The target is an anti-anti-sigma factor from Leptospira, possibly a single domain of it.

Target sequence: MQNTNSGGIASKDELMVQEITDSHVAGVLKKNMAILKTTGEISLFSAKKFKEAMTDRIENGVNIFLVDLSTTTHIDSSGLAAFISTQARLFKEAQGKIIIFNVPMHLQKIFELTRLDKLIGITLDLDAAMDKAIS

Starting minibinder sequence: PLSDEEILEILFDRAYRALRKIFKENGMDNDENIREIARLFAELILFYIKAGVIDEEEMQSFIEAFNQ

In silico complex, binder last:
Amino acid sequence: MQNTNSGGIASKDELMVQEITDSHVAGVLKKNMAILKTTGEISLFSAKKFKEAMTDRIENGVNIFLVDLSTTTHIDSSGLAAFISTQARLFKEAQGKIIIFNVPMHLQKIFELTRLDKLIGITLDLDAAMDKAIS
Amino acid sequence: PLSDEEILEILFDRAYRALRKIFKENGMDNDENIREIARLFAELILFYIKAGVIDEEEMQSFIEAFNQ
């Protein structure tokens, strides 16, 4: 039996959340900051996993997240809710922030249309995200 | 000046109306999620106002951007 997703929304694509810790960034990354790279969809079935990856790190002292979306293929309303709810928690608890970068062209429009670009940081690349994080 | 609850109600209503249209046009027509996003949006904006990150004029400009 193949997957029984008649009328379902289950995706075969799984979200992967990687923390980026290579030597290129190690000398400049503060202890309260984390760089995450998301691959796949941040959507109905995966948004909880993404939110938990961030909240686990919040509980270990991270209050600034730099999120690389270069390999993120899709974000739906559940994914947007995860970004917004986490930003609200970060700001309330530690005056922290989320900054996304390397946003694929097909995702840029939904951030602009929803005005999420006014509530979280959006930059072109990691260097700009790092600059925004320390300002 | 309006109370926090009155501000939240106005922000929620405006955000929900705009987001519902945007998400429907982009294939994301889950009304429960849209309402949750609008609520979170309203709460975050209020937090920003109370913390001095944005002022009331910026809030009004934000609300007016949703009127289109």
């Amino acid at each position: 039996m193949q997957n029984t997703n008649s009328g379902g929304i289950a995706s075969k694509d799984e979200l992967m959340v990687q923390e980026i810790t290579d030597s290129h960034v190690a000398g400049v990354l503060k202890k309260n900051m984390a760089i995450l790279k998301t691959t796949g969809e941040i959507s109905l079935f995966s948004a909880k996993k993404f939110k938990e990856a961030m909240t686990d790190r919040i509980e270990n002292g991270v209050n600034i997240f730099l999120v690389d979306l270069s390999t993120t293929t899709h974000i739906d309303s559940s994914g947007l809710a995860a970004f917004i709810s986490t930003q609200a928690r970060l700001f309330k608890e530690a005056q922290g922030k989320i900054i996304i970068f390397n946003v694929p062209m097909h995702l840029q429009k939904i951030f602009e249309l929803t005005r999420l670009d006014k509530l979280i940081g959006i930059t072109l690349d990691l260097d700009a995200a790092m600059d925004k994080a320390i300002s | 000046p309006l109370s926090d609850e009155e501000i939240l109600e106005i922000l929620f209503d405006r955000a929900y109306r705009a987001l519902r249209k945007i998400f429907k046009e982009n294939g994301m027509d889950n009304d429960e999620n849209i309402r949750e996003i609008a609520r979170l949006f309203a709460e975050l904006i209020l937090f920003y106002i109370k913390a001095g990150v944005i002022d009331e004029e910026e809030m009004q400009s934000f609300i007016e951007a949703f009127n289109q």

Every structure and binding outcome here is a computed prediction, not a measurement.

## Mutant 1: position 22

Q: What happens with valine in place of Ile22, in the binder's first helix?

A: Computed binding stays about level, and the starting design remains the baseline. Valine rests against the target's Leu113 just as isoleucine does, so the extra carbon seems dispensable here.

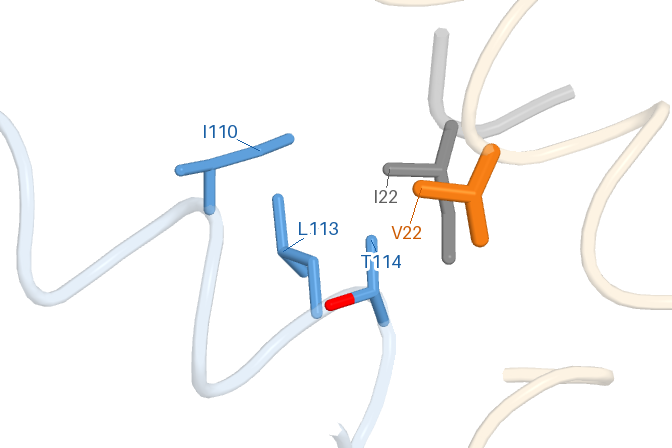
Valine in place of Ile22 near the target's Ile110, Leu113 and Thr114, with the old side chain gray, the new one orange and target residues blue. Each close-up shows one of several predicted models, with close polar atoms joined by dashes; the text goes by what most predictions agree on, which may be fewer bonds.

## Mutant 2: position 66

Q: How does the third helix take tyrosine in place of Phe66?

A: The prediction hardly moves, so phenylalanine stays. Either ring lies against the target's Arg115, and the added hydroxyl finds no hydrogen-bond partner on the target.

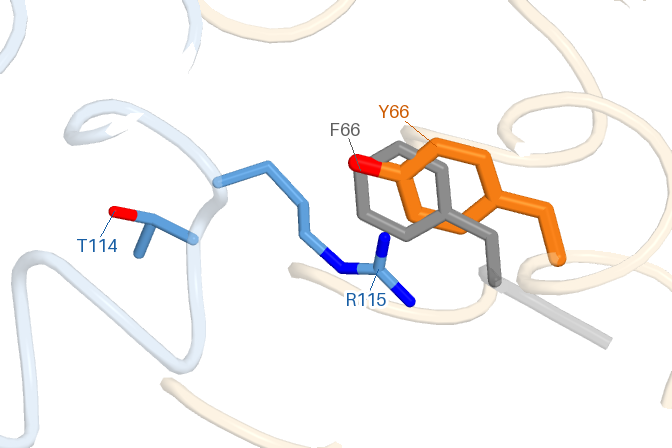
Tyrosine in place of Phe66, beside the target's Thr114 and Arg115.

## Mutant 3: positions 33 and 66

Q: What about arginine in place of Asn33, in the second helix, with leucine in place of Phe66?

A: This mutant is less likely to bind, by the model, and is set aside. In the baseline, Asn33 hydrogen-bonds to the target's Ser77 and Ser78. Arginine may be too long for that job, while leucine removes the ring beside the target's Arg115. The mutant cannot be placed reliably, and either mutation could be responsible.

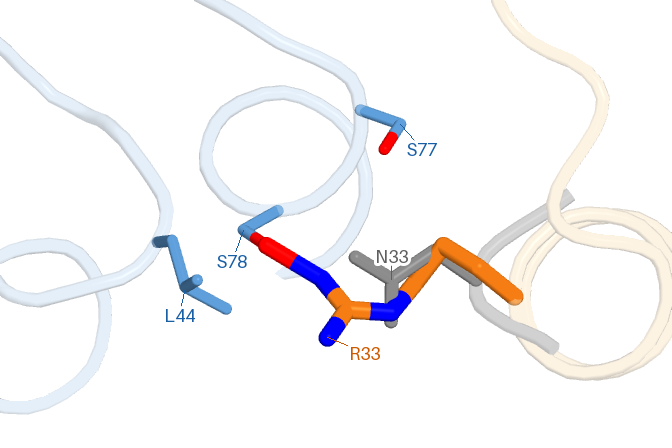
Arginine in place of Asn33, with the target's Leu44, Ser77 and Ser78.

## Mutant 4: position 53

Q: How does phenylalanine in place of Val53 fare, in the loop after the second helix?

A: It comes out behind in the prediction, and valine stays. Val53 touches the target's Phe91. A bulky ring may crowd that spot, though the mutant's position on the target is too uncertain to tell.

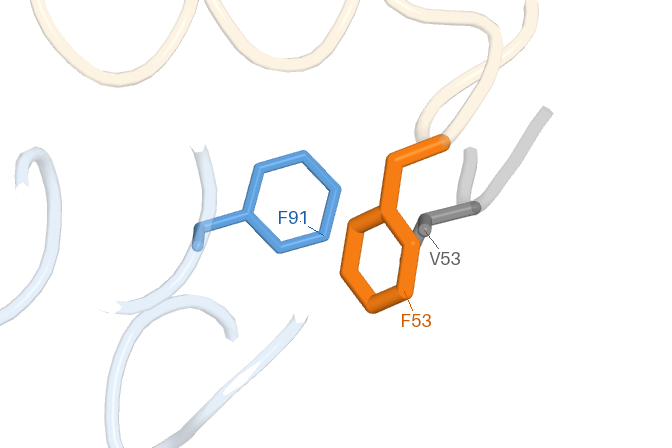
Phenylalanine in place of Val53, next to the target's Phe91.

## Mutant 5: position 48

Q: What follows from leucine in place of Tyr48, in the second helix?

A: Computed binding goes down, leaving the baseline as it is. Tyrosine lies against the target's Phe91 and Leu119 and hydrogen-bonds to the backbone of the latter. Leucine has neither the broad ring nor the hydroxyl. With no trustworthy model of the complex, this mutant alone cannot say which matters.

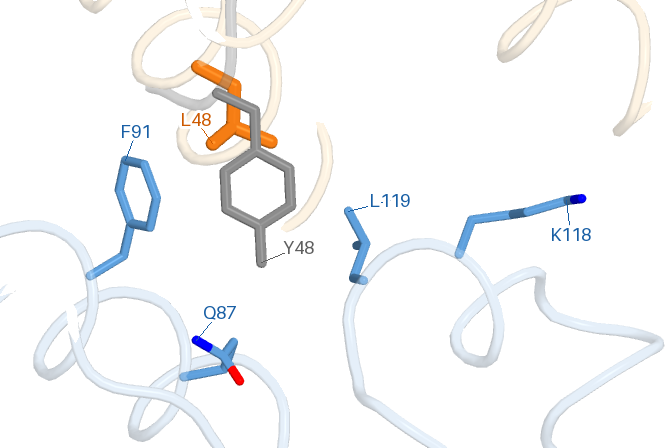
Leucine in place of Tyr48, among the target's Gln87, Phe91, Lys118 and Leu119.

## Mutant 6: positions 40 and 44

Q: Suppose the second helix carries phenylalanine in place of Leu40 and tyrosine in place of Leu44?

A: The mutant is expected to be a weaker binder and is dropped. Leu40 normally meets the target's Ala81, Ile84 and Ser85, and Leu44 meets its Gln87, Ala88 and Leu119. Rings one turn apart might hold the helix off this surface, but the docking is uncertain and neither can be blamed separately.

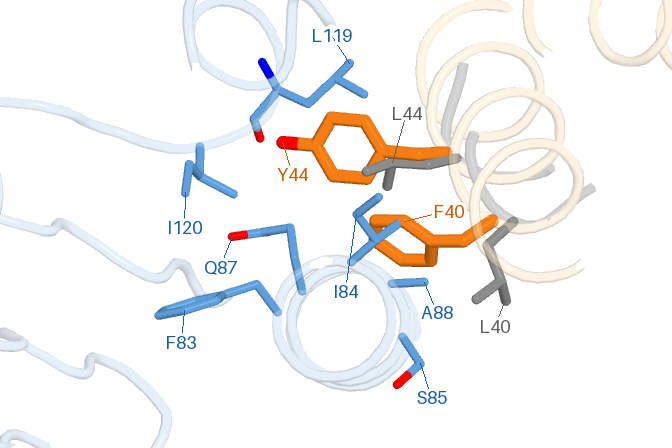
Phenylalanine in place of Leu40 and tyrosine in place of Leu44, overlaid on the earlier design's pose near the target's Ile84, Ser85, Gln87, Ala88 and Leu119.

## Mutant 7: positions 40 and 62

Q: And lysine in place of Leu40, with serine in place of Phe62 in the third helix?

A: The pair falls behind in the prediction and is not kept. Lysine brings a charge to a spot facing the target's hydrophobic Ile84. Serine gives up a ring that covers the target's Arg115, Lys118 and Leu119. Either could be costly, and no dependable structure emerges to settle it.

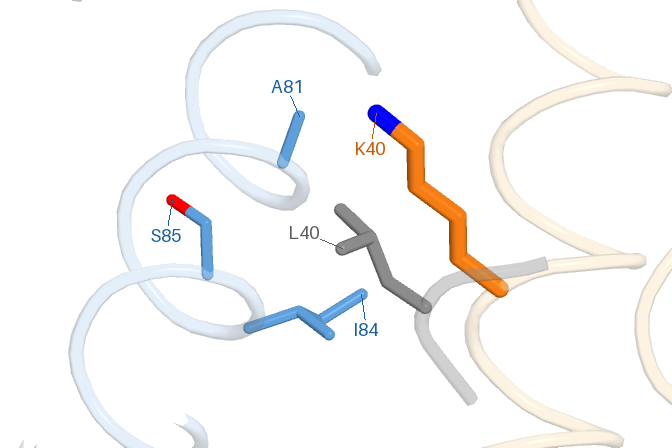
Lysine in place of Leu40, facing the target's Ala81, Ile84 and Ser85.

## Mutant 8: positions 23 and 37

Q: What comes of glutamate in place of Phe23, in the first helix, plus methionine in place of Ile37, in the second?

A: By the model, binding becomes less likely, so both are discarded. Phe23 nestles among the target's Ser77, Leu80, Ile110 and Thr114, while Ile37 touches its Ser77 and Ala81. Burying a carboxylate in that largely nonpolar patch is a plausible cost, but the arrangement is unresolved and the more flexible methionine may contribute.

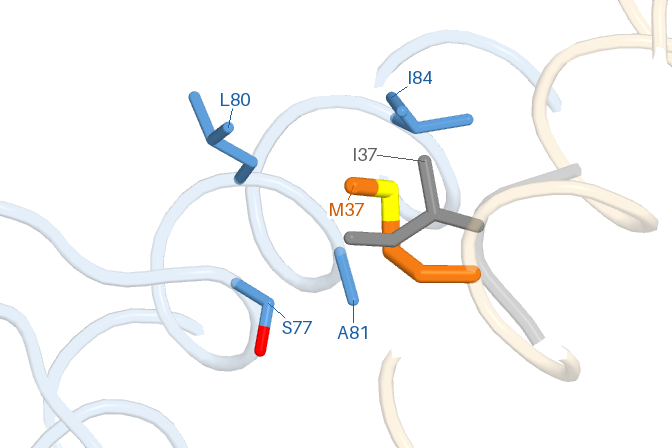
Methionine in place of Ile37, with the target's Ser77, Leu80, Ala81 and Ile84.

## Mutant 9: position 40

Q: What does alanine in place of Leu40 do?

A: It is expected to be a far stronger binder and becomes the baseline. Of the target's Ala81, Ile84 and Ser85, the smaller residue touches only Ile84, yet the surroundings shift. The binder's Asn33 now packs against the target's Ser77 and Ser78, and the binder's Glu36 forms a salt bridge with the target's Lys51. The binder's Ile37 and Phe41 let go of the target's Ser77 and Thr114, respectively. Leucine was probably too bulky to let the helix settle.

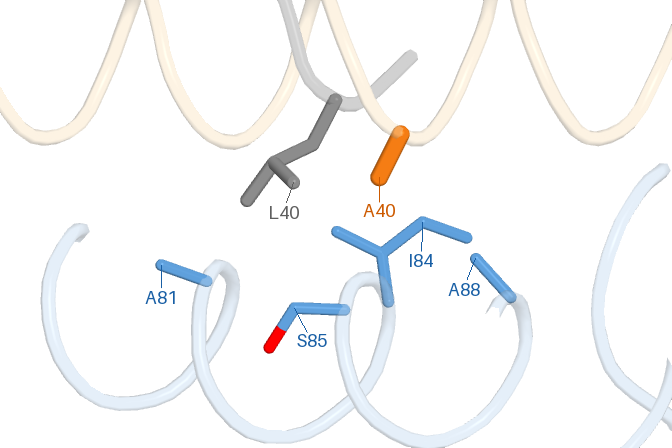
Alanine in place of Leu40, opposite the target's Ala81, Ile84, Ser85 and Ala88.

## Mutant 10: position 22

Q: How does leucine in place of Ile22 compare with the new baseline?

A: Computed binding drops, and isoleucine is retained. Both touch the target's Leu113 and Thr114, so the contacts do not explain the result. Isoleucine and the valine tolerated earlier both branch next to the backbone, a shape that may fit better here.

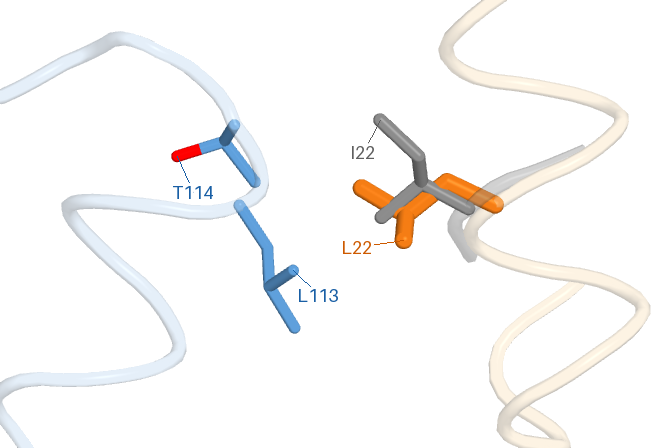
Leucine in place of Ile22, by the target's Leu113 and Thr114.

## Mutant 11: position 44

Q: What is the effect of threonine in place of Leu44?

A: This mutant is much less likely to bind, by the model, and leucine stays. Leu44 spans the target's Ile84, Gln87, Ala88 and Leu119, whereas the shorter, more polar threonine reaches only Leu119. Further along, the binder's Tyr48 loses both its packing and its hydrogen bond with that residue, and the binder's Ala51 leaves the target's Phe91. Leu44 appears to anchor this end of the helix.

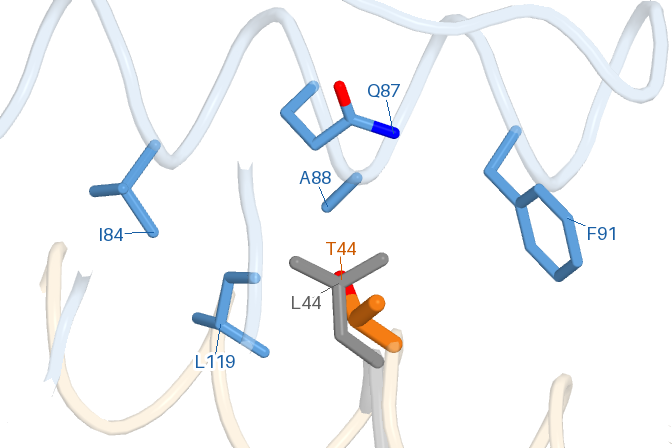
Threonine in place of Leu44, amid the target's Ile84, Gln87, Ala88, Phe91 and Leu119.

## Mutant 12: position 51

Q: What about arginine in place of Ala51, at the end of the second helix?

A: The prediction puts it behind, so alanine remains. Arginine keeps the contact with the target's Phe91 and extends to its Gln95. However, the binder's Ile37 and Leu44 slip off the target's Ile84, and the binder's Met28 leaves the target's Ile110. A long side chain at the edge may disturb the fit at the centre.

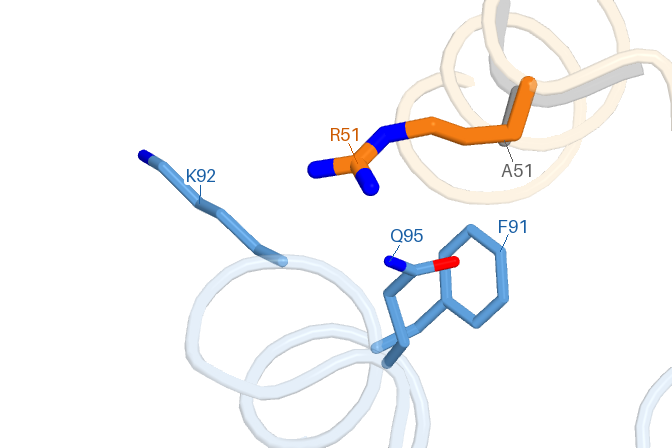
Arginine in place of Ala51, near the target's Phe91, Lys92 and Gln95.

## Mutant 13: position 48

Q: Where does tryptophan in place of Tyr48 lead?

A: Computed binding goes up, and tryptophan joins the baseline. It still lies against the target's Phe91 and Leu119, though the backbone hydrogen bond is gone. The binder's Leu44 now reaches the target's Phe91 too, while the binder's Leu19, Ile22 and Ile37 each give up some packing. Together with the leucine result, this suggests that a broad aromatic surface matters more here than the hydroxyl.

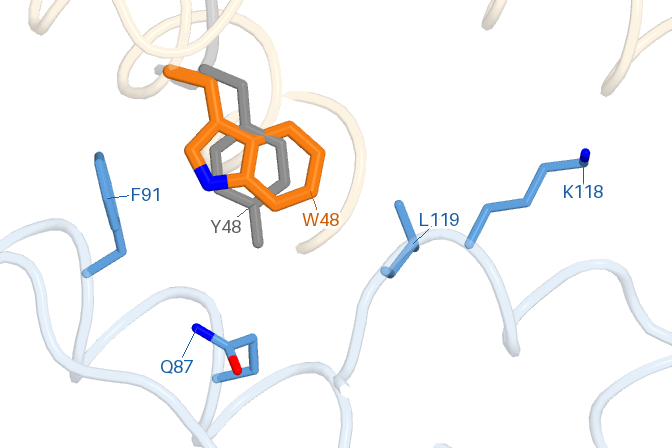
Tryptophan in place of Tyr48, with the target's Gln87, Phe91, Lys118 and Leu119.

## Mutant 14: positions 26 and 28

Q: What happens with leucine in place of Asn26, in the first helix, and aspartate in place of Met28, in the following loop?

A: The mutant comes out ahead in the prediction, and both mutations are carried forward. Leucine only grazes the target's Leu113 and Thr114, much as asparagine grazed Leu113. Methionine lay against the target's Asp76 and Ile110, whereas aspartate hydrogen-bonds to both the side chain and the backbone of its Ser77. Those bonds may outweigh repulsion from the nearby Asp76, but neither mutation is tested alone, so the credit cannot be divided.

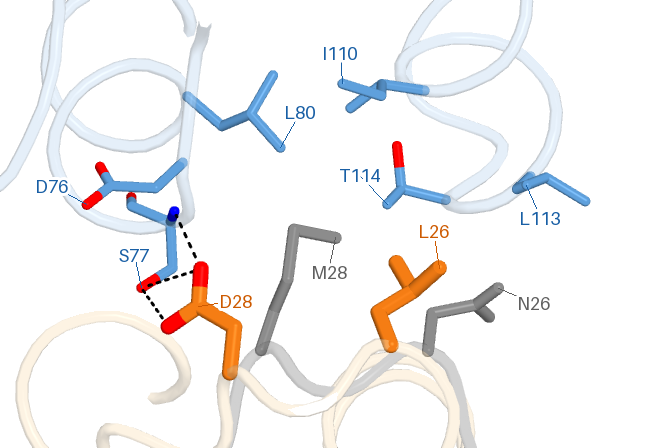
Aspartate in place of Met28 and leucine in place of Asn26, near the target's Asp76, Ser77, Ile110, Leu113 and Thr114.

## Mutant 15: positions 43 and 51

Q: How do glutamine in place of Glu43 and methionine in place of Ala51 fare in the second helix?

A: A weaker binder is expected, and the baseline holds. Glu43 just brushes the target's Ala88, and glutamine makes no lasting contact. Methionine, like arginine before it, touches the target's Phe91 and stretches to Gln95. Length at position 51 may again be unhelpful, although the lost charge at 43 could also matter.

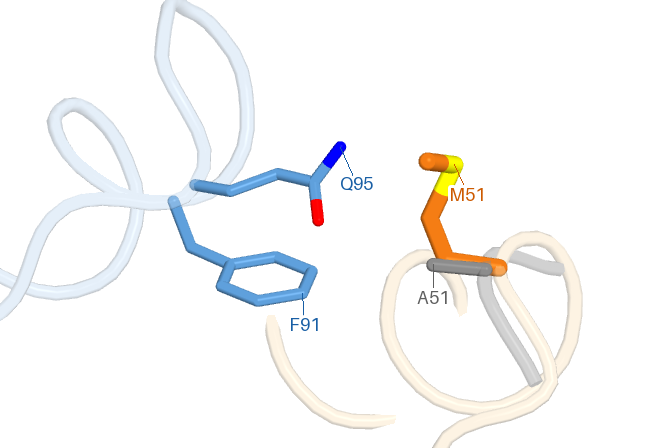
Methionine in place of Ala51, beside the target's Phe91 and Gln95.

## Mutant 16: positions 19 and 22

Q: What if the first helix has glutamine in place of Leu19 and valine in place of Ile22?

A: Computed binding declines, and neither is adopted. Leu19 scarcely meets the target's Thr114, while glutamine packs against it and hydrogen-bonds to its backbone. Position 22 shifts from the target's Thr114 to Leu113. Elsewhere, the binder's Ile37 trades the target's Leu116 for Ser77 and Ile84, and the binder's Ala65 loses a backbone hydrogen bond to the target's Arg115. Valine made little difference on an earlier baseline, which casts suspicion on glutamine without proving it.

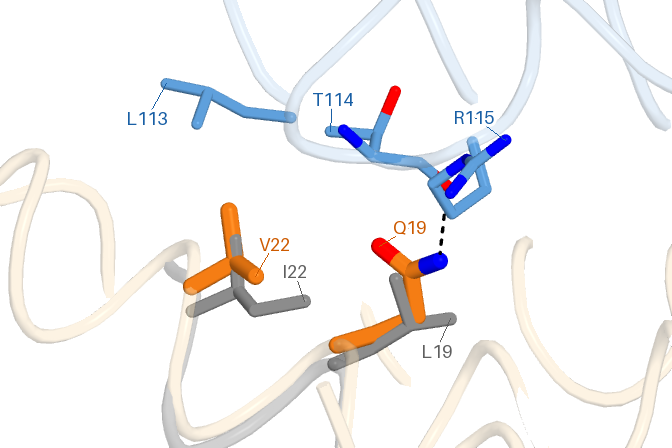
Valine in place of Ile22 and glutamine in place of Leu19, with the target's Leu113, Thr114 and Arg115.

## Mutant 17: position 41

Q: What does leucine in place of Phe41 do in the second helix?

A: It lands far behind in the prediction, so phenylalanine stays. Both side chains touch the target's Leu119, and the binder's Glu36 merely stops packing against the target's Ser85. The contacts hardly account for so large a fall. The ring may fill space, or brace the binder's own fold, in a way leucine cannot.

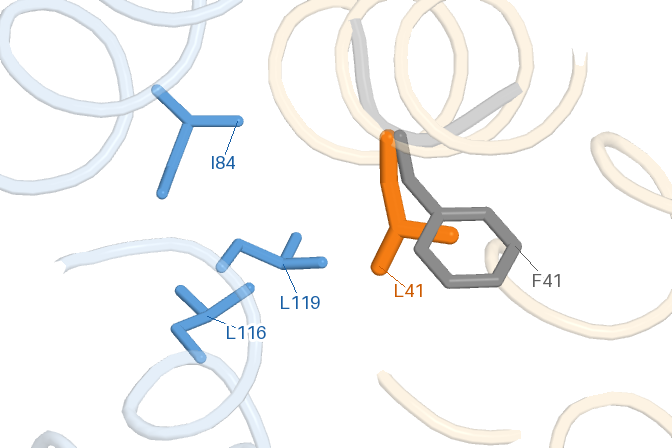
Leucine in place of Phe41, near the target's Ile84, Leu116 and Leu119.

## Mutant 18: position 40

Q: And glycine in place of Ala40?

A: The model finds it about as likely to bind, and alanine is kept. Alanine rests on the target's Ile84 and Ser85, while glycine only skims its Ile84 and Ala88. The binder's Ile37 picks up the target's Ser77. Smallness seems to matter more here than any contact the side chain makes.

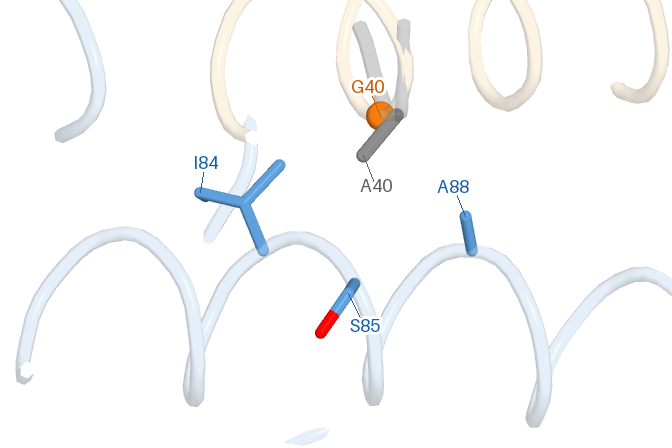
Glycine in place of Ala40, facing the target's Ile84, Ser85 and Ala88.

## Mutant 19: positions 37 and 41

Q: What results from leucine in place of Ile37 with isoleucine in place of Phe41?

A: This mutant is expected to bind more weakly and is not kept. Position 37 adds the target's Ile84 to Leu80, Ala81 and Leu116, and position 41 adds the target's Leu116 to Leu119. But the binder's Asn33 loses its hydrogen bonds to the target's Ser77 and Ser78, and the binder's Glu36 loses its salt bridge to the target's Lys51. The extra packing apparently fails to compensate. Removing the ring at 41 is again suspect, though the mutation at 37 may share the blame.

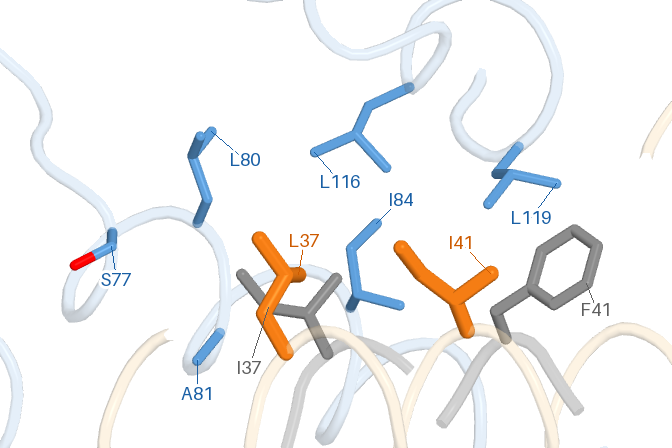
Leucine in place of Ile37 and isoleucine in place of Phe41, among the target's Leu80, Ala81, Ile84, Leu116 and Leu119.

## The resulting design

The best design is mutant 14, which differs from the start by carrying Leu26, Asp28, Ala40 and Trp48. Its interface is modelled with confidence, and it is expected to be a far stronger binder than the starting design.

Final sequence: PLSDEEILEILFDRAYRALRKIFKELGDDNDENIREIARAFAELILFWIKAGVIDEEEMQSFIEAFNQ

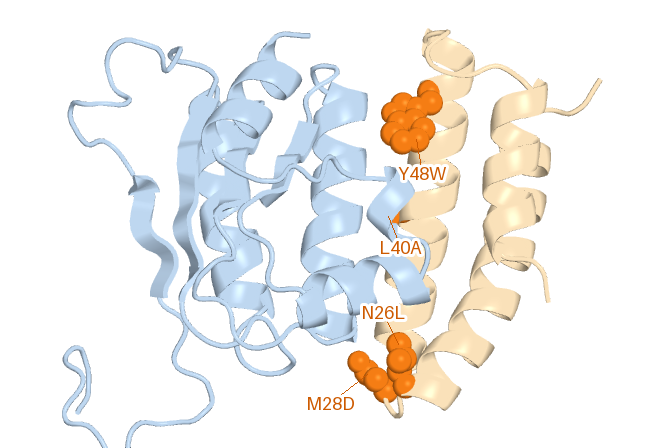
The whole final complex, with the target pale blue, the binder pale orange and side chains that differ from the start as orange spheres.

## What this target wants

The predictions favor a binder whose second helix lies close along the target's helix from Ser77 to Lys92. That means a small residue at binder position 40, opposite the target's Ile84, with leucine at 44 and phenylalanine at 41 reaching the target's Leu119. Position 48 does best with a large aromatic, tryptophan, against the target's Phe91 and Leu119, alongside compact residues at 51 and 53.

At the other end, the favored design is polar. Its Asp28 and Asn33 hydrogen-bond to the target's Ser77, Asn33 also bonds to Ser78, and its Glu36 pairs with the target's Lys51. Nonpolar side chains at binder positions 22, 23, 37, 62 and 66 complete the modelled interface, though evidence for 23, 37 and 62 comes only from paired mutations.

The predictions argue against bulk at binder positions 40 and 53, long side chains at 51, a short polar residue at 44, leucine at 22, and removing the rings at 41 or 48. An added contact is no benefit in itself, since it can come at the expense of the fit elsewhere.